Antibody variants against a Staphylococcaceae globin

The target is a globin from Staphylococcaceae: MTSPYEAIGQEKLYAVIDRFYDYVKADDRINHLFPAELNETARKQKQFLTQFLGGPSLYTEEHGHPMLRMRHLPFQITPAARDAWLENMHRALDDFEIDEPVKNYIFERLSLTATHMVNTE

The starting antibody Fv has a heavy chain (HC) and a light chain (LC), each numbered sequentially: VH: EVQLVQSGAEVKKPGESLKISCKGSGYTNPRYLVGWVRQMPGKGLEWMGIIFFRWLSARYSPSFQGQVTISADKSITTAYLQWSSLKASDTAMYYCARRPLISDDPSKTLWGQGTLVTVSS VL: DIVMTQTPLSSPVTLGQPASISCRSSQSLVDEYIPTLLSWLQQRPGQPPRLLIYEVSKRDSGVPDRFSGSGAGTDFTLKISRVEAEDVGVYYCMQSKEYPYTFGGGTKVEIK

The predicted pose of the binder on its target:
Amino acid sequence: MTSPYEAIGQEKLYAVIDRFYDYVKADDRINHLFPAELNETARKQKQFLTQFLGGPSLYTEEHGHPMLRMRHLPFQITPAARDAWLENMHRALDDFEIDEPVKNYIFERLSLTATHMVNTE
Amino acid sequence: EVQLVQSGAEVKKPGESLKISCKGSGYTNPRYLVGWVRQMPGKGLEWMGIIFFRWLSARYSPSFQGQVTISADKSITTAYLQWSSLKASDTAMYYCARRPLISDDPSKTLWGQGTLVTVSS
Amino acid sequence: DIVMTQTPLSSPVTLGQPASISCRSSQSLVDEYIPTLLSWLQQRPGQPPRLLIYEVSKRDSGVPDRFSGSGAGTDFTLKISRVEAEDVGVYYCMQSKEYPYTFGGGTKVEIK
């Protein structure tokens, strides 16, 4: 039917991502993995998640292939950091009116992707 | 230890209603999904649908849409499979399966012991 | 729906000999961002299904290393290097890349 991107819509997706980074900024479990200013981080995440959910290839057009595992190699991504990332994303998704099947699909895919970024025990 | 325990075997007549349960224990994180799987006598496995516990949102496989109701009570970590009017063709073994969404292995499934439902006139 | 086709339907095997089970999906299970969600289940006679292999080739805890999974795209294989009596049962592949999740038709492994 429609892509998850089409179902959530750009405006709402971007609002979720902005809220997510508000939570990340305040979360000592994970905030050390991010720069002090999150404006560019949020912009890249909006591009990536648009593409990830079946929207336009915004991230690839500007930055090349995401290569998520390779881009995270310099960072210590622990199970605790993954858990914090996913918990904050869940909170952000809960803050907005999103059709539940769409929200479930988004979080299920992110759960799988985030787990494969763990590189430190 | 995480376990899934299903309700006991049922013998019913066509036209009767039925609700069977799948109770989890040993969970520390409530973010998971539970699916229901049918196995007709001598046949293979069929996914019926899934439910996301935190959001209580169910999705059904097309052949089961409108045939059953999948629900949950997150306060007692229990998922349900329900028929409003049983048919003889509903005679089968029913399994629940759980998949954690915040986990080291979010693609793994844990299976319940099964509930035999027999519908005969 | 992604159709999963298993061959053979029945695999009689002499104790100690290898068994090989094929699973083919009607569409590629590759996704750019998530792992390939192809699993193998074992169902011994009278028992519930048990996870053996997830993400094509990863063994679940407590699964002996005589079980191995391989493959990519649309073609996947479960191998048992030396069949033991306890391996008798039906084996199913399963995809969970796209809803609805679907199973293969099953392969019965039995001792001849």
């Amino acid at each position: 039917m429609t892509s998850p991107y089409e179902a959530i819509g750009q405006e709402k997706l971007y609002a979720v991502i902005d809220r997510f980074y508000d939570y990340v900024k305040a979360d000592d479990r994970i905030n050390h993995l991010f720069p002090a200013e999150l404006n560019e981080t949020a912009r890249k995440q909006k591009q990536f998640l648009t593409q990830f959910l079946g929207g336009p290839s915004l991230y690839t057009e500007e930055h090349g292939h995401p290569m998520l595992r390779m881009r995270h190699l310099p960072f210590q991504i622990t199970p605790a950091a993954r858990d914090a990332w996913l918990e904050n994303m869940h909170r952000a998704l809960d803050d907005f009116e999103i059709d539940e099947p769409v929200k479930n699909y988004i979080f299920e895919r992110l759960s799988l992707t985030a787990t494969h970024m763990v590189n430190t025990e | 230890e995480v376990q899934l325990v299903q309700s006991g075997a049922e013998v019913k007549k066509p036209g009767e209603s039925l609700k069977i349960s799948c109770k989890g224990s040993g969970y520390t994180n409530p973010r998971y999904l539970v699916g229901w799987v049918r196995q007709m006598p001598g046949k293979g496995l069929e996914w019926m649908g899934i439910i996301f516990f935190r959001w209580l949102s169910a999705r059904y496989s097309p052949s089961f849409q409108g045939q059953v109701t999948i629900s949950a009570d997150k306060s007692i970590t229990t998922a349900y499979l329900q028929w409003s009017s049983l048919k003889a063709s509903d005679t089968a073994m029913y399994y629940c399966a759980r998949r954690p969404l915040i986990s080291d292995d979010p693609s793994k499934t844990l299976w319940g012991q099964g509930t035999l439902v027999t519908v005969s006139s | 729906d992604i159709v999963m086709t298993q061959t053979p339907l029945s695999s009689p095997v002499t104790l100690g000999q290898p068994a090989s089970i094929s699973c083919r999906s009607s569409q590629s299970l590759v996704d750019e961002y998530i792992p390939t969600l192809l699993s193998w289940l074992q169902q011994r006679p009278g028992q519930p299904p048990r996870l053996l292999i997830y993400e094509v080739s990863k063994r679940d805890s407590g699964v002996p290393d005589r079980f191995s999974g391989s493959g990519a795209g649309t073609d996947f294989t479960l191998k048992i290097s030396r069949v033991e009596a306890e391996d008798v049962g039906v084996y199913y592949c399963m995809q969970s890349k796209e809803y609805p999740y679907t199973f293969g038709g099953g392969t019965k492994v039995e001792i001849k």

All structures and binding outcomes here are computed predictions, not measurements.

HC Ile102 rests against target Asp83, Leu86 and Phe107. Does HC Ile102Tyr weaken or strengthen the binder's grip? It weakens the predicted grip, so the starting design remains the parent, the best design so far. No reliable pose emerges, but the larger aromatic ring may fit poorly against these helical residues.

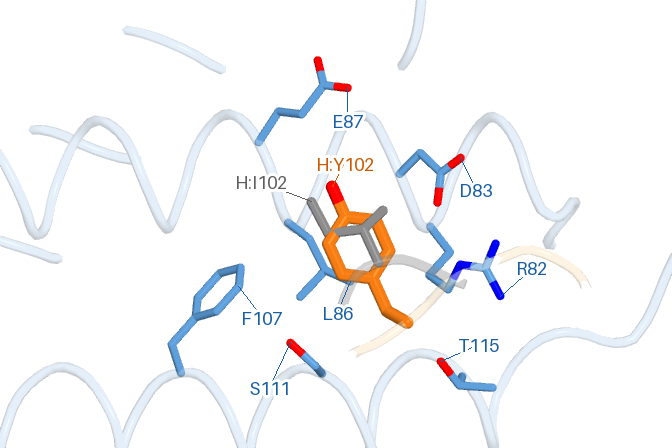
HC Ile102Tyr is shown near target Asp83, Leu86 and Phe107, with the old side chain gray, the new one orange and target residues blue. Dashes in these pictures mark polar contacts in a single prediction; the text follows the consensus of the predictions, so the two can differ.

HC Leu33 grazes target Glu108, while HC Phe52 lies against target Asn104 and Glu108. What is your best estimate for HC Leu33Ile + HC Phe52Tyr: stronger, weaker or preserved binding? Much weaker, by the computed estimate. The binder's placement is uncertain, and this trial cannot divide the blame between the edits.

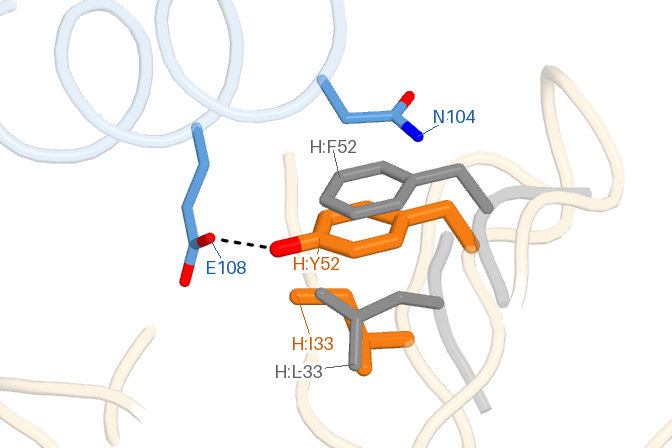
HC Leu33Ile + HC Phe52Tyr appears with target Asn104 and Glu108.

LC Tyr33 contacts target Phe48 and Phe52, hydrogen-bonds to target Gln51 and makes a backbone hydrogen bond with target Thr113. Does LC Tyr33Gln improve recognition? No, predicted recognition worsens sharply, leaving no dependable pose. Glutamine can still hydrogen-bond, but probably cannot replace a ring nestled against aromatic neighbours.

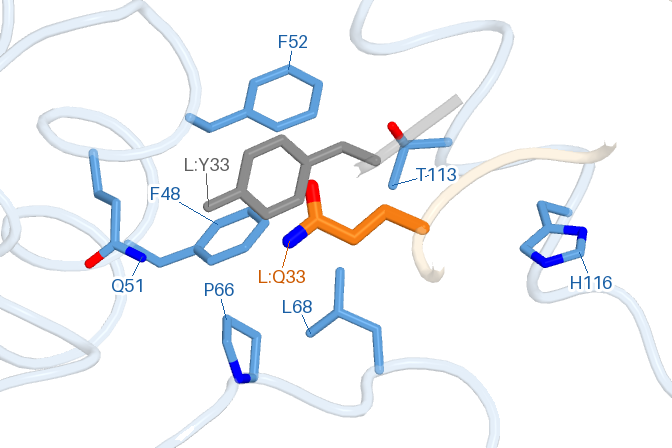
LC Tyr33Gln appears with target Phe48, Gln51, Phe52 and Thr113.

Given that HC Leu33 only brushes target Glu108, would HC Leu33Gly compromise the hold? Yes, the modelled hold loosens. The new pose is unclear, and so light a contact hardly explains the loss. Perhaps leucine braces the neighbouring binding loops, where glycine leaves a gap.

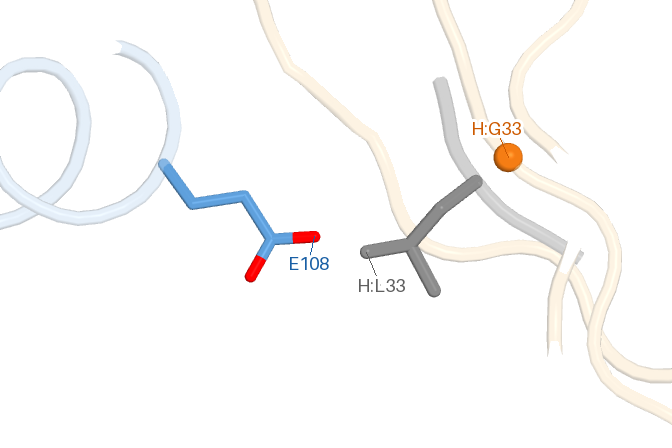
HC Leu33Gly is shown beside target Glu108.

Target Leu112 meets HC Ser107 faintly and LC Leu37 more fully. Does HC Ser107Met + LC Leu37Lys weaken or strengthen the grip? It greatly weakens the predicted grip. With no trustworthy pose, we can only suspect that lysine's charge is unwelcome beside a hydrophobic leucine, though methionine's bulk could also matter.

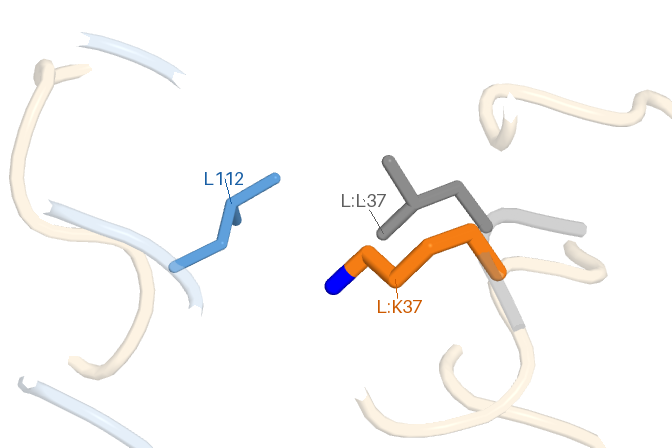
LC Leu37Lys is shown beside target Leu112.

HC Phe52 sits against target Asn104 and Glu108, and HC Pro106 against target Leu112 and Thr115. Would you estimate that HC Phe52Tyr + HC Pro106Ala strengthens, weakens or preserves binding? It strengthens predicted binding, and this becomes the parent. HC Tyr52 keeps target Asn104 and hydrogen-bonds to target His90, while HC Ala106 skims target Ser111, Leu112 and Thr115. HC Asn29 also gains a hydrogen bond to target Glu87. The added hydroxyl plausibly helps, although either edit could be responsible.

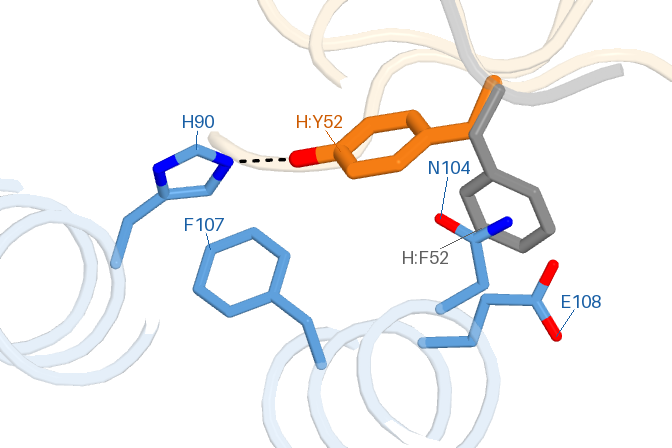
HC Phe52Tyr appears with target His90, Asn104, Phe107 and Glu108.

Return to LC Tyr33, with its ring against target Phe48 and Phe52 and its bonds to target Gln51 and Thr113. Does LC Tyr33Val confer better recognition? No, computed recognition is far poorer, and the pose is unresolved. Neither polar glutamine nor hydrophobic valine substitutes, suggesting that the site needs tyrosine's reach and flat face.

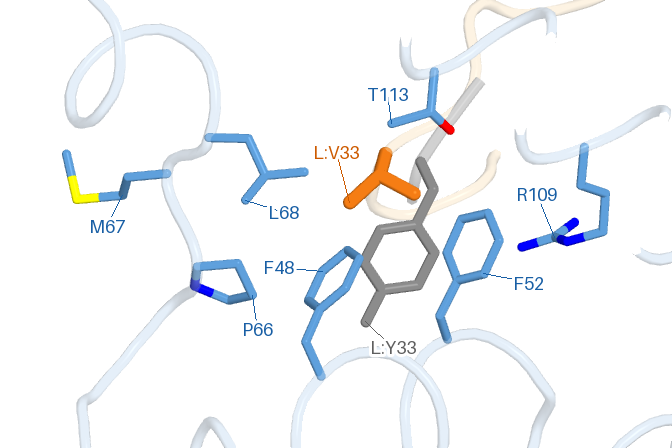
LC Tyr33Val appears with target Phe48, Phe52 and Thr113.

HC Ile102 now touches target Asp83, Leu86, Glu87 and Phe107, and HC Ser107 just reaches target Leu112. Would HC Ile102His + HC Ser107Glu compromise the hold? Yes, severely, in the prediction. No convincing pose results. Both edits bring more polar groups near hydrophobic target residues, and either might be costly.

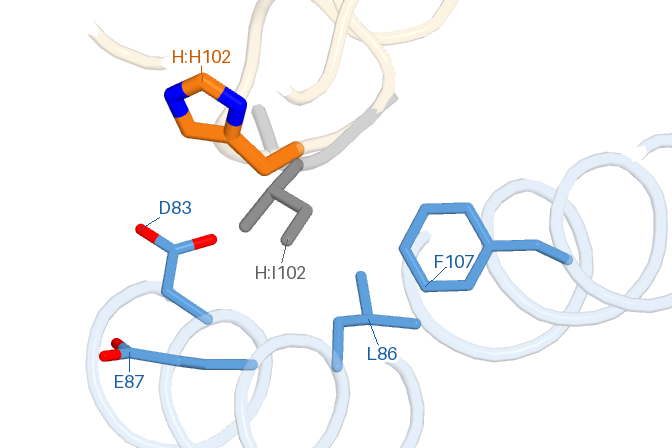
HC Ile102His appears with target Asp83, Leu86, Glu87 and Phe107.

HC Arg54 leans on target His90 and forms a salt bridge with target Asp94, while HC Arg99 grazes target Glu108 and Leu112. Can you tell whether HC Arg54Gly + HC Arg99Asn weakens or strengthens the grip? It weakens the modelled grip greatly. HC Gly54 scarcely meets target His90 and HC Asn99 has no lasting contact, although HC Arg31 gains a salt bridge to target Glu87. Removing positive charges near acidic residues may hurt, as may glycine's flexibility.

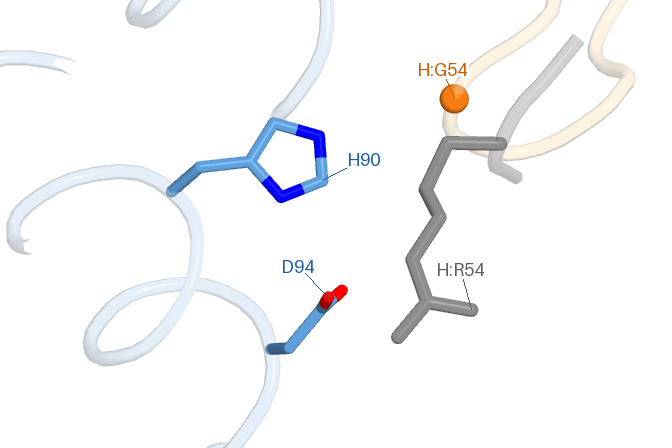
HC Arg54Gly is shown near target His90 and Asp94.

Consider HC Ile102 again, set against target Asp83, Leu86, Glu87 and Phe107. How do you estimate HC Ile102Ser affects binding? Predicted binding is much weaker, with no settled pose. Serine presumably covers too little of the target's leucine and phenylalanine. Alongside tyrosine and histidine, it points to a preference for a medium-sized aliphatic side chain.

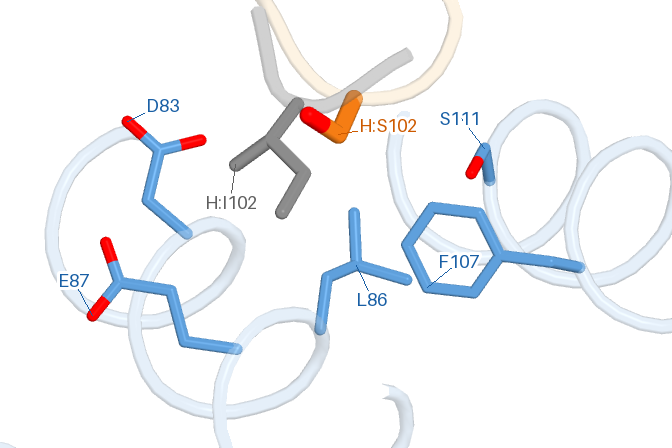
HC Ile102Ser appears with target Asp83, Leu86, Glu87 and Phe107.

HC Pro30 makes no consistent contact with the target. Does HC Pro30Asp improve recognition? Yes, predicted recognition improves, and the edit joins the parent. The aspartate has no regular partner either, HC Asn29 loses its bond to target Glu87, and HC Trp55 loses contact with target Leu93 and Phe107. These contacts do not explain the gain.

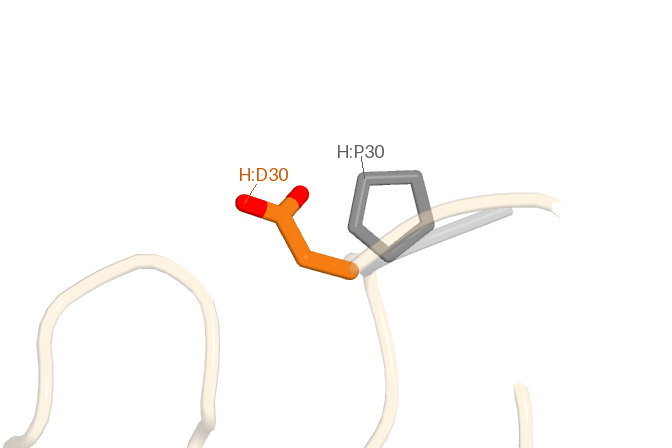
HC Pro30Asp is shown with no target residue close enough to draw.

HC Tyr52 now both touches and hydrogen-bonds to target His90. Would HC Tyr52Phe compromise the hold? Yes, the computed hold weakens, so tyrosine stays. Phenylalanine settles against target Asn104 and Phe107, and HC Trp55 and HC Arg99 gain packing. However, salt bridges vanish between HC Arg54 and target Asp94, and between HC Arg59 and target Glu108. This edit isolates the hydroxyl, suggesting that its polar anchoring outweighs the extra packing.

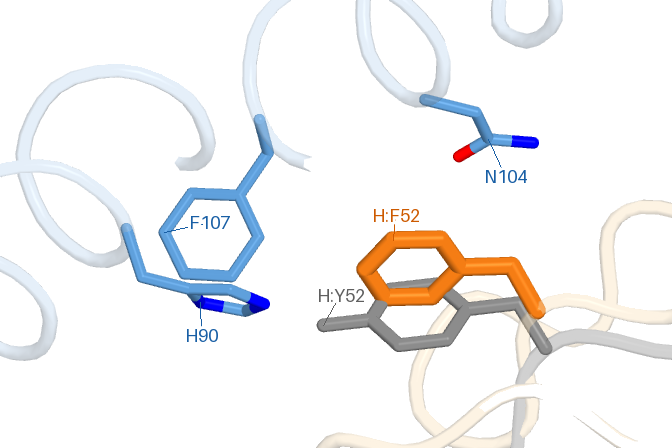
HC Tyr52Phe appears with target His90, Asn104 and Phe107.

HC Arg31 contacts target His90, while HC Leu101 lies along target Phe107, Glu108 and Ser111, with a backbone hydrogen bond to that serine. Does HC Arg31Pro + HC Leu101Gln loosen or tighten the grip? It loosens the predicted grip greatly. Proline has no stable contact, glutamine retains only target Phe107, and HC Tyr52 switches its hydrogen bond from target His90 to Glu108. Lost hydrophobic packing or a proline-constrained loop could each contribute.

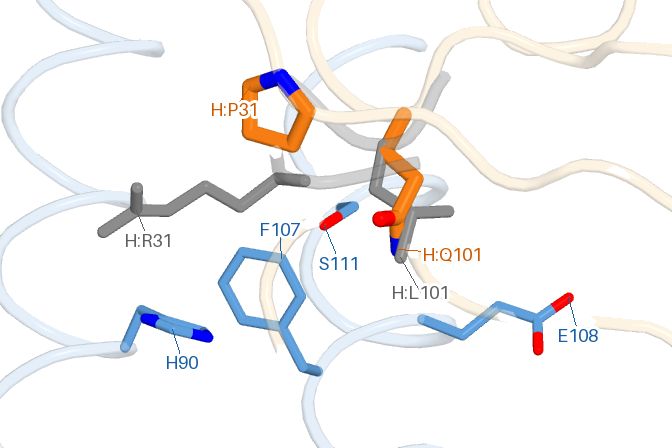
HC Arg31Pro + HC Leu101Gln appears with target His90, Phe107, Glu108 and Ser111.

HC Arg54 still touches target His90 and pairs with target Asp94, while LC Tyr101 brushes target Glu108. What is your estimate for HC Arg54Ser + LC Tyr101His? Binding strengthens, by the computed estimate, and both edits enter the parent. HC Ser54 hydrogen-bonds to target His90, whereas LC His101 has no persistent contact. HC Trp55 regains target Phe107, LC Tyr33 reaches target Met67, and target Glu108 trades its salt bridge with HC Arg59 for a hydrogen bond with LC Tyr99. Smaller side chains may let their neighbours settle, but neither edit can claim the credit alone.

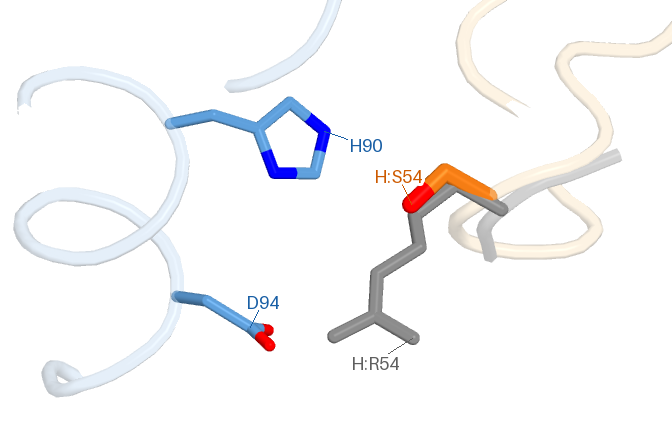
HC Arg54Ser is shown near target His90 and Asp94.

HC Ser103 makes a backbone hydrogen bond with target Thr115. Does HC Ser103Phe improve recognition? No, predicted recognition is essentially unaffected, and the parent keeps serine. Phenylalanine lies against target Asp83 and makes a backbone hydrogen bond there instead. HC Tyr52 leaves target His90 for Glu108, while HC Arg31 bonds to that histidine, so gains and losses may cancel.

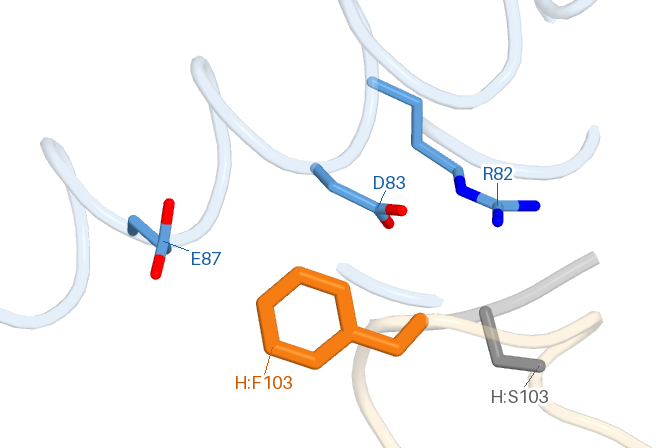
HC Ser103Phe appears with target Arg82, Asp83 and Glu87.

HC Ser57 touches target Glu100 and hydrogen-bonds to target Asn104, while LC Ile34 presses against target Arg109 and Leu112. Would HC Ser57Gln + LC Ile34Ser compromise the hold? Yes, the expected hold is far weaker. Glutamine keeps the old contacts and adds target Pro101, but LC Ser34 exchanges packing for a hydrogen bond to target Thr113. The binder shifts, and HC Tyr52 loses target His90. Losing isoleucine's hydrophobic surface is a plausible cause, though the edits are not separated.

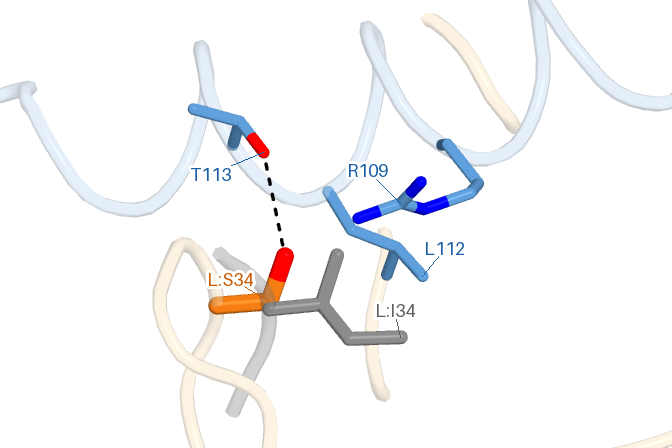
LC Ile34Ser appears with target Arg109, Leu112 and Thr113.

The best design overall, predicted to bind far better than the start, carries HC Pro30Asp + HC Phe52Tyr + HC Arg54Ser + HC Pro106Ala + LC Tyr101His: VH: EVQLVQSGAEVKKPGESLKISCKGSGYTNDRYLVGWVRQMPGKGLEWMGIIYFSWLSARYSPSFQGQVTISADKSITTAYLQWSSLKASDTAMYYCARRPLISDDASKTLWGQGTLVTVSS VL: DIVMTQTPLSSPVTLGQPASISCRSSQSLVDEYIPTLLSWLQQRPGQPPRLLIYEVSKRDSGVPDRFSGSGAGTDFTLKISRVEAEDVGVYYCMQSKEYPHTFGGGTKVEIK

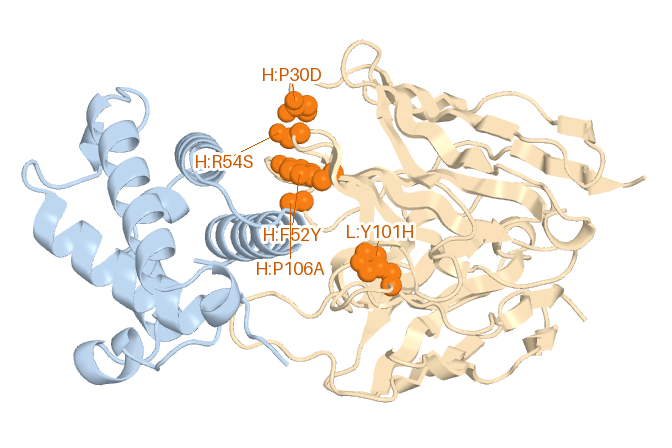
The final complex shows the target in pale blue, the binder in pale orange and the side chains that differ from the start as orange spheres.

What, then, does this target want? The predictions favor aromatic LC Tyr33 against target Phe48 and Phe52, aliphatic HC Ile102 against target Leu86 and Phe107, and the hydroxyl of HC Tyr52 near target His90. They also favor HC Leu33 and HC Asp30, for less evident reasons. Paired edits suggest, less firmly, small polar HC Ser54 beside target His90, hydrophobic HC Leu101 on target Phe107, and hydrophobic LC Ile34 and LC Leu37 around target Leu112.

The modelled interface also includes broad packing by HC Trp55 and salt bridges from HC Asp104 to target Arg82 and from LC Asp31 to target Arg109, although no trial edits these residues. HC position 103 accepts serine or phenylalanine. Above all, the predictions favor keeping the size and shape of the hydrophobic anchors, and avoiding replacements that shrink them, overfill their sites or make them polar.